Q: The target is 5-formyltetrahydrofolate cyclo-ligase from Flavobacteriaceae.

Target sequence: MNKQALRTLYKQKRAAITPTQQALLSQQIALQTLQLPIWDKQVFHCFLSILSFGEVDTSYLIRLILERGKQLVVSRTVMETVRMEHFLYDPSLIQTNNKWHIPEPQGGTLVKSEEIEVVFIPLLAYDIKGNRVGYGKGFYDHFLAECLTTTLKVGLSFFLPETAIEGIRKEDIPLDYVLTPERVFKF

Starting binder: MKEVIDALNQLIYETDIFIANFKMLIKKGLDNPEYQEKVSNALDSVIWAYNQLIKKIEEYKASQ

The predicted pose of the binder on its target:
Amino acid sequence: MNKQALRTLYKQKRAAITPTQQALLSQQIALQTLQLPIWDKQVFHCFLSILSFGEVDTSYLIRLILERGKQLVVSRTVMETVRMEHFLYDPSLIQTNNKWHIPEPQGGTLVKSEEIEVVFIPLLAYDIKGNRVGYGKGFYDHFLAECLTTTLKVGLSFFLPETAIEGIRKEDIPLDYVLTPERVFKF
Amino acid sequence: MKEVIDALNQLIYETDIFIANFKMLIKKGLDNPEYQEKVSNALDSVIWAYNQLIKKIEEYKASQ
């Protein structure tokens, strides 16, 4: 299937997950991180979930990262450039955006992409080679291109991988792992 | 009602992303293949969010 068809399919699949299932499956995904060779790293990036979009609820994973004494980095959208800015996590600075009603940091200590050692990545679909389909707007593609090649790229998904994704480009950056509720996929 | 409001907020968000990408396409040149793709993807997201809003409005009306 091509990327556009997969986006349509997986938006429908996510919309079918109930809030109760979203919470349960997201807790299971957070627990799967305990199997990854990431915990010798110190600087972790994680997205702040937009639950109404049907995303994996990262609050459980974020709690785990903080409990293990790691530095957490979160991001806000810069619409003018279609980019993200990265900040050290400070819960007192997290606000629901007035226009879009999404959680974002409202400032703080900026973090350069090169400082981030592990990135948790939202996605709609992925395949058995670690290729991913996001929303197609380039936020994470640009972000990952700025990271060091050694930065571990960890996707979060409720679903099993596709056999193959059509239209993967040479410059597309694959994932190292994907976490699902029941298992870890390594690529 | 909450579901209608959530769908509306998502549509606003997707529309702003579409507008931002379209402005970048104009700035980079209309034949720029990277921004042609981003604008096309953003438009698909707007269409999806629009249809979700309509669905949630009909579901809300049916529950009244």

A: All structures and changes in binding here come from computation, not measurement.

Q: The first variant carries Q10T and N41S. Binder Q10 rests against target F53, while N41 hydrogen-bonds to the target's R7 and G136 backbone. What happens?

A: Predicted binding is greatly reduced. T10 still meets F53, and S41 keeps both bonds and adds the target's Y135 backbone. Binder S45 loses its bond to target K11, but the contacts hardly explain so large a drop.

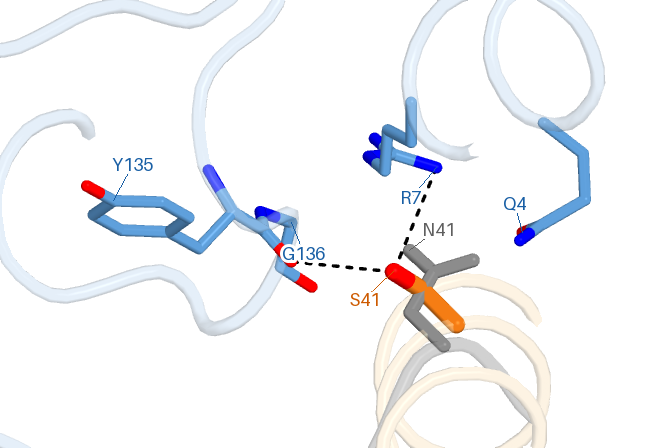
N41S near target R7, Y135 and G136, with the old side chain gray, the new one orange and target residues blue. In every panel, a dashed line is a polar contact in that particular model; a bond that most other predictions lack is treated as absent in the text.

Q: What about N9T with A20M, in the first helix? N9 lies against target H101, and A20 grazes target M79 and V82.

A: Predicted binding is sharply reduced, with no reliable placement of the binder. Methionine may be too large there, though either substitution could be responsible.

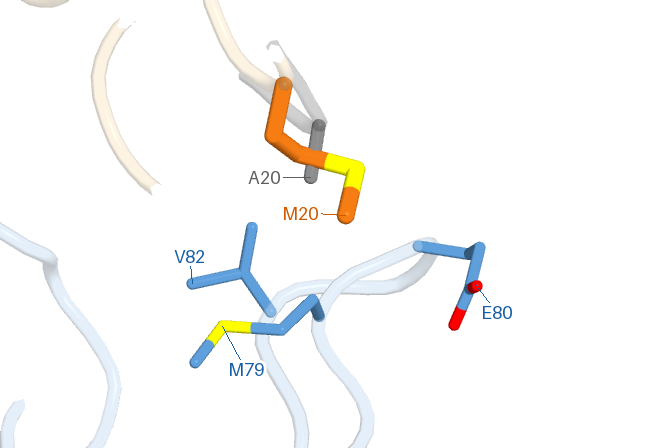
A20M beside target M79, E80 and V82.

Q: And A20F with N21D, where both original residues face target V82?

A: Again, predicted binding is much reduced and the binding geometry uncertain. A bulky ring or a charge beside this greasy patch may be unwelcome.

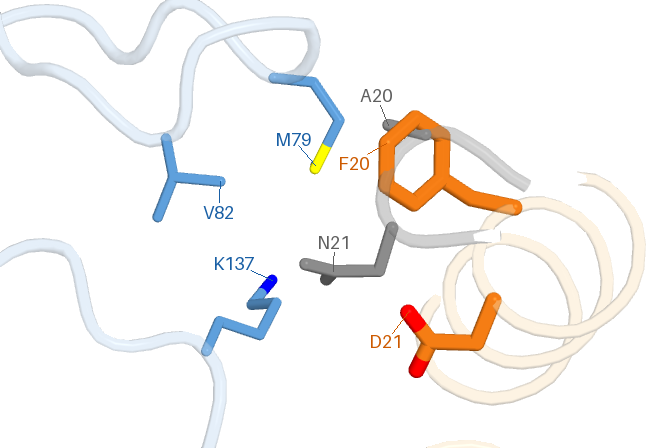
A20F and N21D with target M79, V82 and K137.

Q: In the second helix, Y35 brushes target R83 and E37 forms a salt bridge with target R169. How do Y35V and E37N fare?

A: They leave predicted binding greatly reduced, without a trustworthy complex. Asparagine cannot form that salt bridge, and valine suits helices poorly; either might matter.

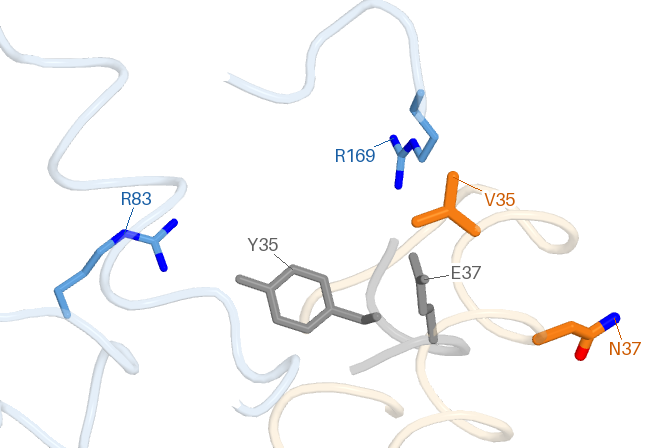
E37N and Y35V overlaid on the parent's pose, near target R83 and R169.

Q: What does Q10F do alone, replacing the glutamine against target F53?

A: Predicted binding is essentially unchanged. F10 also leans on F53, so a ring appears tolerated. The parent sequence stays.

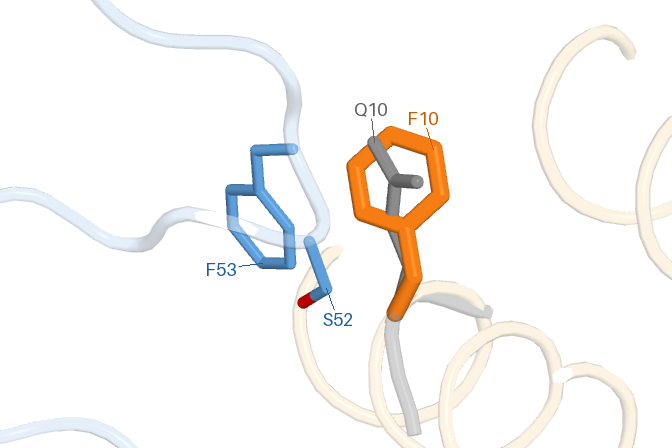
Q10F beside target S52 and F53.

Q: Suppose that glutamine changes by Q10N, while E14P replaces the binder's salt bridge partner for target K137?

A: Predicted binding is severely reduced, and no convincing arrangement emerges. Proline removes the charge and probably disrupts the first helix, although it is not tested alone.

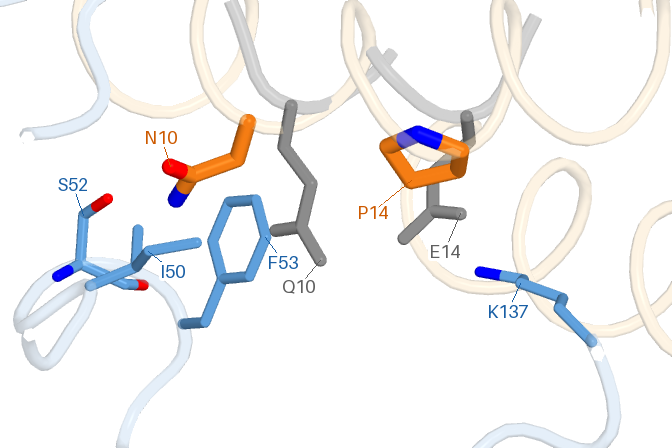
Q10N and E14P overlaid on the parent's pose, near target S52, F53 and K137.

Q: Now Q10N, opposite target F53, comes with D16M. D16 pairs with target K99 and hydrogen-bonds to target W100. The result?

A: Predicted binding is reduced. N10 gains hydrogen bonds to target S52, but M16 merely rests on W100, and binder I12 loses touch with K99. The lost polar bonds plausibly outweigh the new ones.

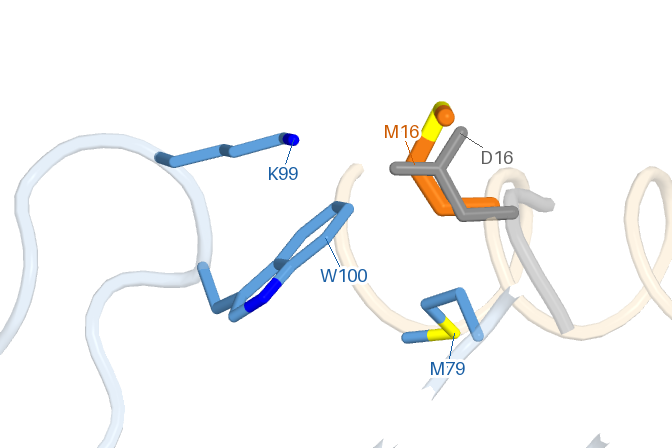
D16M with target M79, K99 and W100.

Q: Binder Y13 nestles among target F53, M79, W100 and I102. What follows from Y13K?

A: This substitution alone greatly reduces predicted binding, leaving no dependable docking position. The hydrophobic pocket probably needs a broad ring and accommodates a charge poorly.

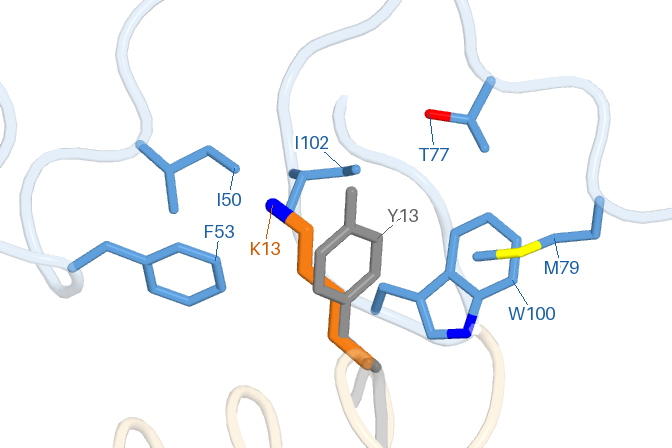
Y13K overlaid on the parent's pose, among target F53, M79, W100 and I102.

Q: How about E14K and N21D, at the binder's contacts with target K137 and V82, respectively?

A: Predicted binding is far weaker, and the complex is unresolved. Lysine could repel K137, but N21D also appeared in an earlier large loss, so the cause is ambiguous.

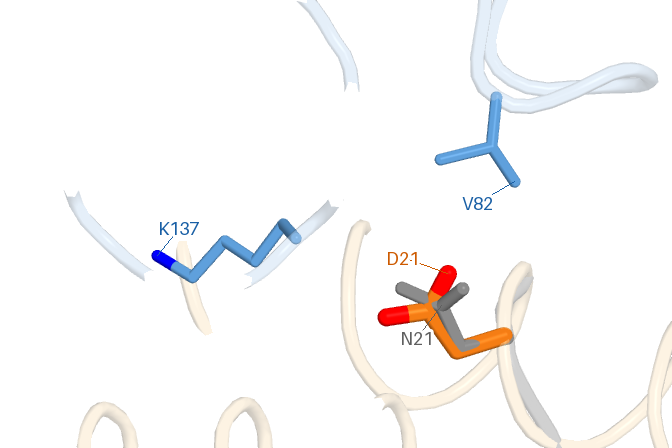
N21D overlaid on the parent's pose, beside target V82 and K137.

Q: Binder S40 has no lasting target contact, whereas S45 hydrogen-bonds to target K11 and K137. What do S40D and S45R do?

A: Together they reduce predicted binding steeply, with no credible fit. Arginine between two lysines may bring both crowding and repulsion.

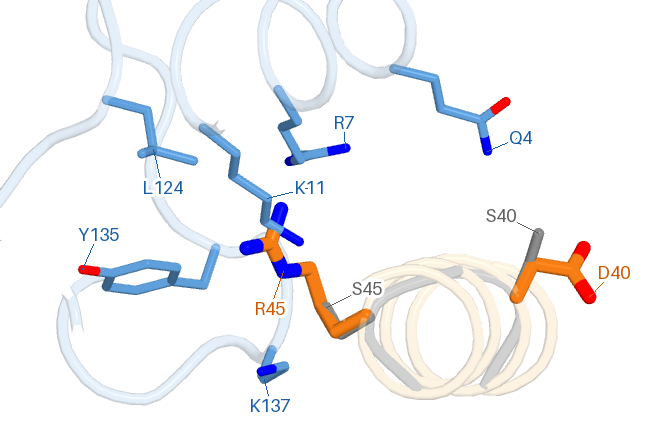
S45R and S40D overlaid on the parent's pose, near target R7, K11 and K137.

Q: And N9Y with Q10F, where the old residues touch target H101 and F53?

A: Predicted binding is improved, and this becomes the parent sequence. Y9 lies against target W100 and H101 and hydrogen-bonds to the latter, while F10 meets F53. Since Q10F alone was neutral, tyrosine's broader contact likely drives the gain, perhaps with help from F10.

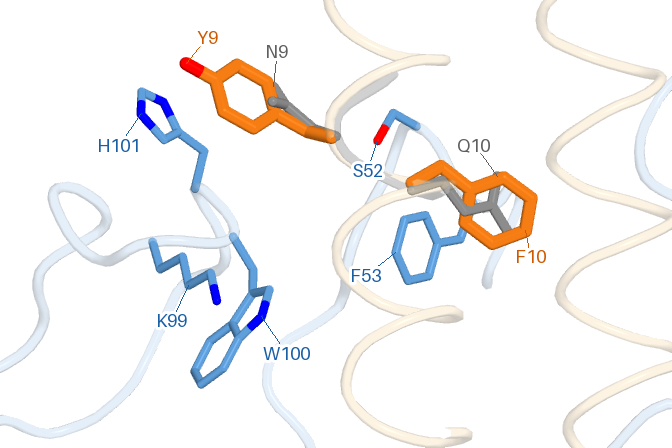
N9Y and Q10F with target F53, W100 and H101.

Q: Binder M24 skims target E80, and W48 lies along target K11 and Q12. What comes of M24E with W48F?

A: A large reduction in predicted binding. E24 stays near the like-charged E80, F48 no longer reaches Q12, and binder N21 leaves target V82. Repulsion and the smaller ring could both contribute.

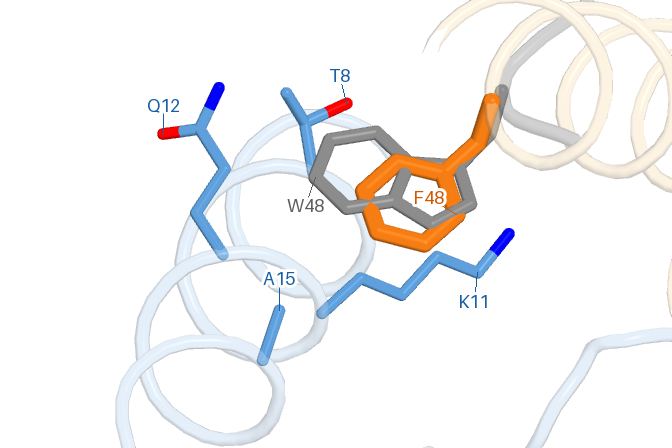
W48F beside target K11 and Q12.

Q: Binder K38 touches target K137 and sits close to the positive target R83. What does K38Y do?

A: It improves predicted binding and is carried forward. Y38 spreads over target G136, K137, G138 and H142, and binder N21 gains a bond to K137's backbone, though Y9 loses its bond to target H101. Glycines leave backbone exposed for a flat ring, and removing the positive charge probably helps too.

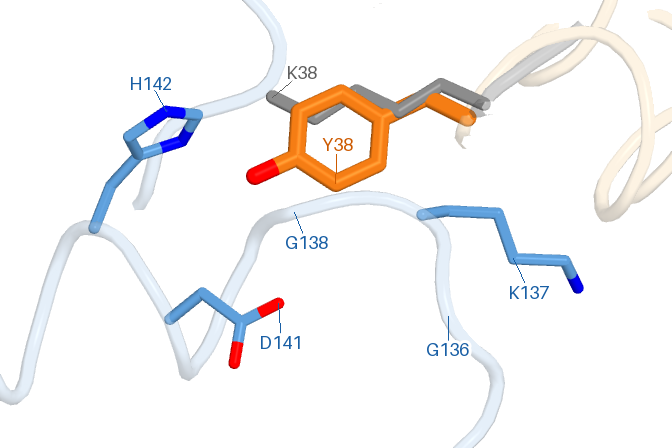
K38Y with target G136, K137, G138 and H142.

Q: What about E14D and S45D? Both original residues bind target K137, and S45 also bonds to target K11.

A: Predicted binding is reduced, although D14 keeps its salt bridge and D45 pairs with both lysines. The contacts do not explain this; aspartate's poor fit in helices, or the cost of burying charge, might.

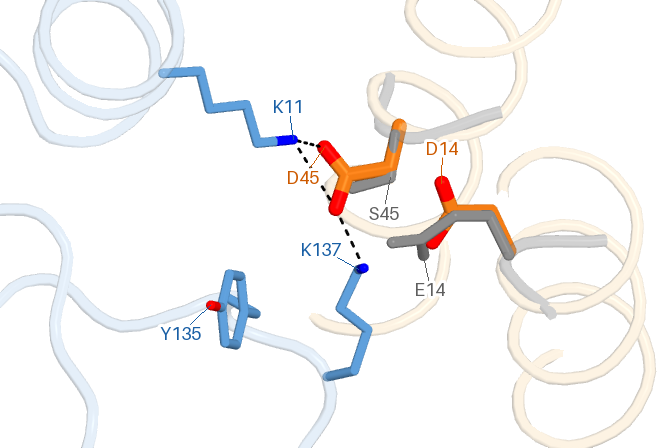
S45D and E14D with target K11 and K137.

Q: Y38F and N41K alter the binder's ring over target G136 to G138 and its hydrogen bonds to target R7 and G136. How do they fare?

A: Predicted binding is greatly reduced, with the binder's placement uncertain. Lysine beside R7 could be repelled, but the missing tyrosine hydroxyl cannot be ruled out.

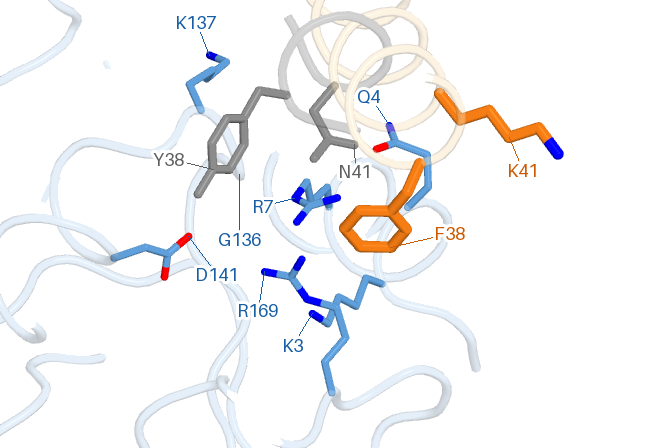
Y38F and N41K overlaid on the parent's pose, near target R7, G136 and K137.

Q: And E14R with N41R, replacing the partners of target K137 and R7?

A: Here too, predicted binding is heavily reduced and no firm pose results. Each arginine would face a positive target residue, making repulsion likely.

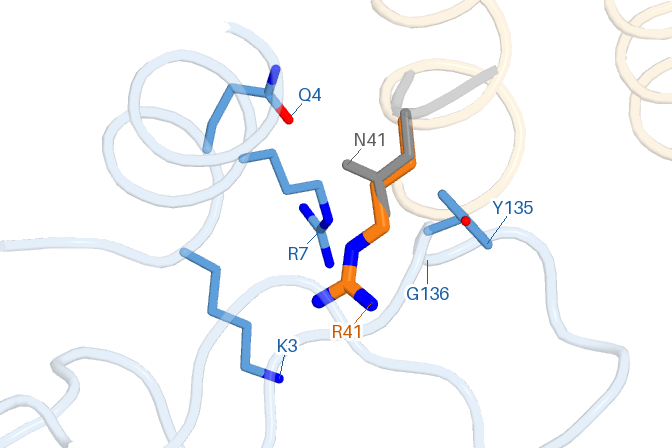
N41R overlaid on the parent's pose, near target R7, Y135 and G136.

Q: Binder I17 touches target M79, K137 and F139, and N41 bonds to target R7 and G136. What about I17D with N41Y?

A: The pair reduces predicted binding greatly. D17 retains only M79, and Y41 leans on R7 without either hydrogen bond. Losses of both hydrophobic and polar contact probably matter.

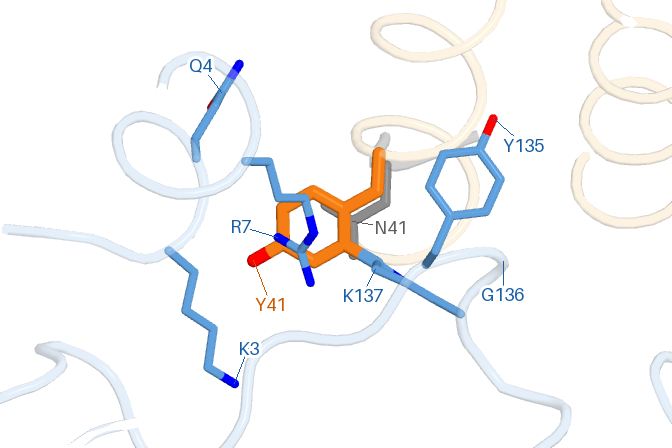
N41Y near target R7, Y135 and G136.

Q: Binder N21 touches target V82 and bonds to the target's K137 backbone, while S40 makes no steady contact. What happens with N21L and S40G?

A: Predicted binding is improved, so both are kept. L21 gives up the hydrogen bond but sits against V82 and K137, and G40 makes no lasting contact. Binder Y9 regains its bond to target H101, while Y38 leaves target G136. Leucine plausibly suits the greasy surface, but neither substitution is isolated.

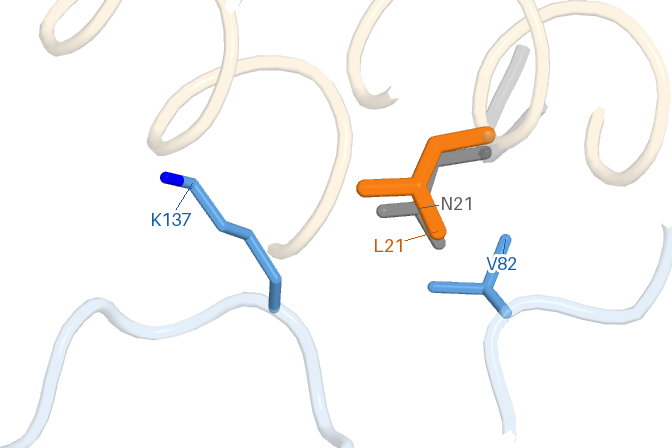
N21L beside target V82 and K137.

Q: Which design is best overall?

A: That last variant, combining N9Y, Q10F, N21L, K38Y and S40G. Its predicted binding is greatly improved over the start, with a confidently modelled interface.

Final binder: MKEVIDALYFLIYETDIFIALFKMLIKKGLDNPEYQEYVGNALDSVIWAYNQLIKKIEEYKASQ

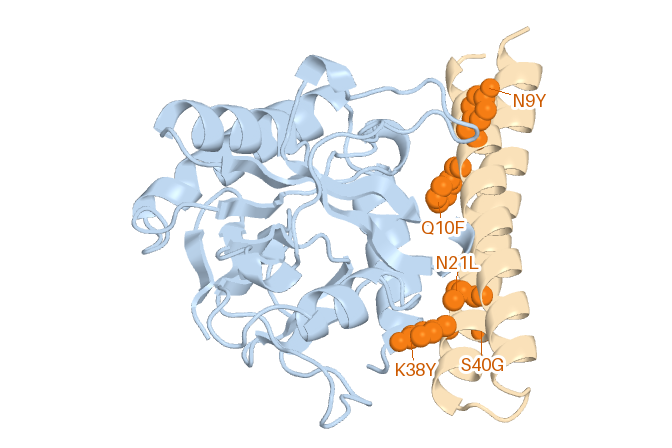
The final complex, with the target pale blue, the binder pale orange and substituted side chains as orange spheres.

Q: What does this target want from a binder?

A: The predictions favor aromatic and hydrophobic residues along the first helix: Y13 in the target's F53, M79, W100 and I102 pocket, Y9 against W100 and H101, and I17 and L21 by M79 and V82. Position 10 accepts glutamine or phenylalanine. On the second helix, they favor Y38 over the target's K137 loop and W48 along K11 and Q12.

The favored polar residues complement a positive surface: binder E14, D16 and E37 pair with target K137, K99 and R169, while N41 and S45 supply neutral hydrogen bonds.

The predictions discourage lysine at binder position 13, positive charges at 14, 41 and 45, bulk at 20, aspartate at 17 or 21, and proline within a helix, and extra salt bridges guarantee nothing. Apart from Y13K, these warnings rest on paired substitutions and remain tentative.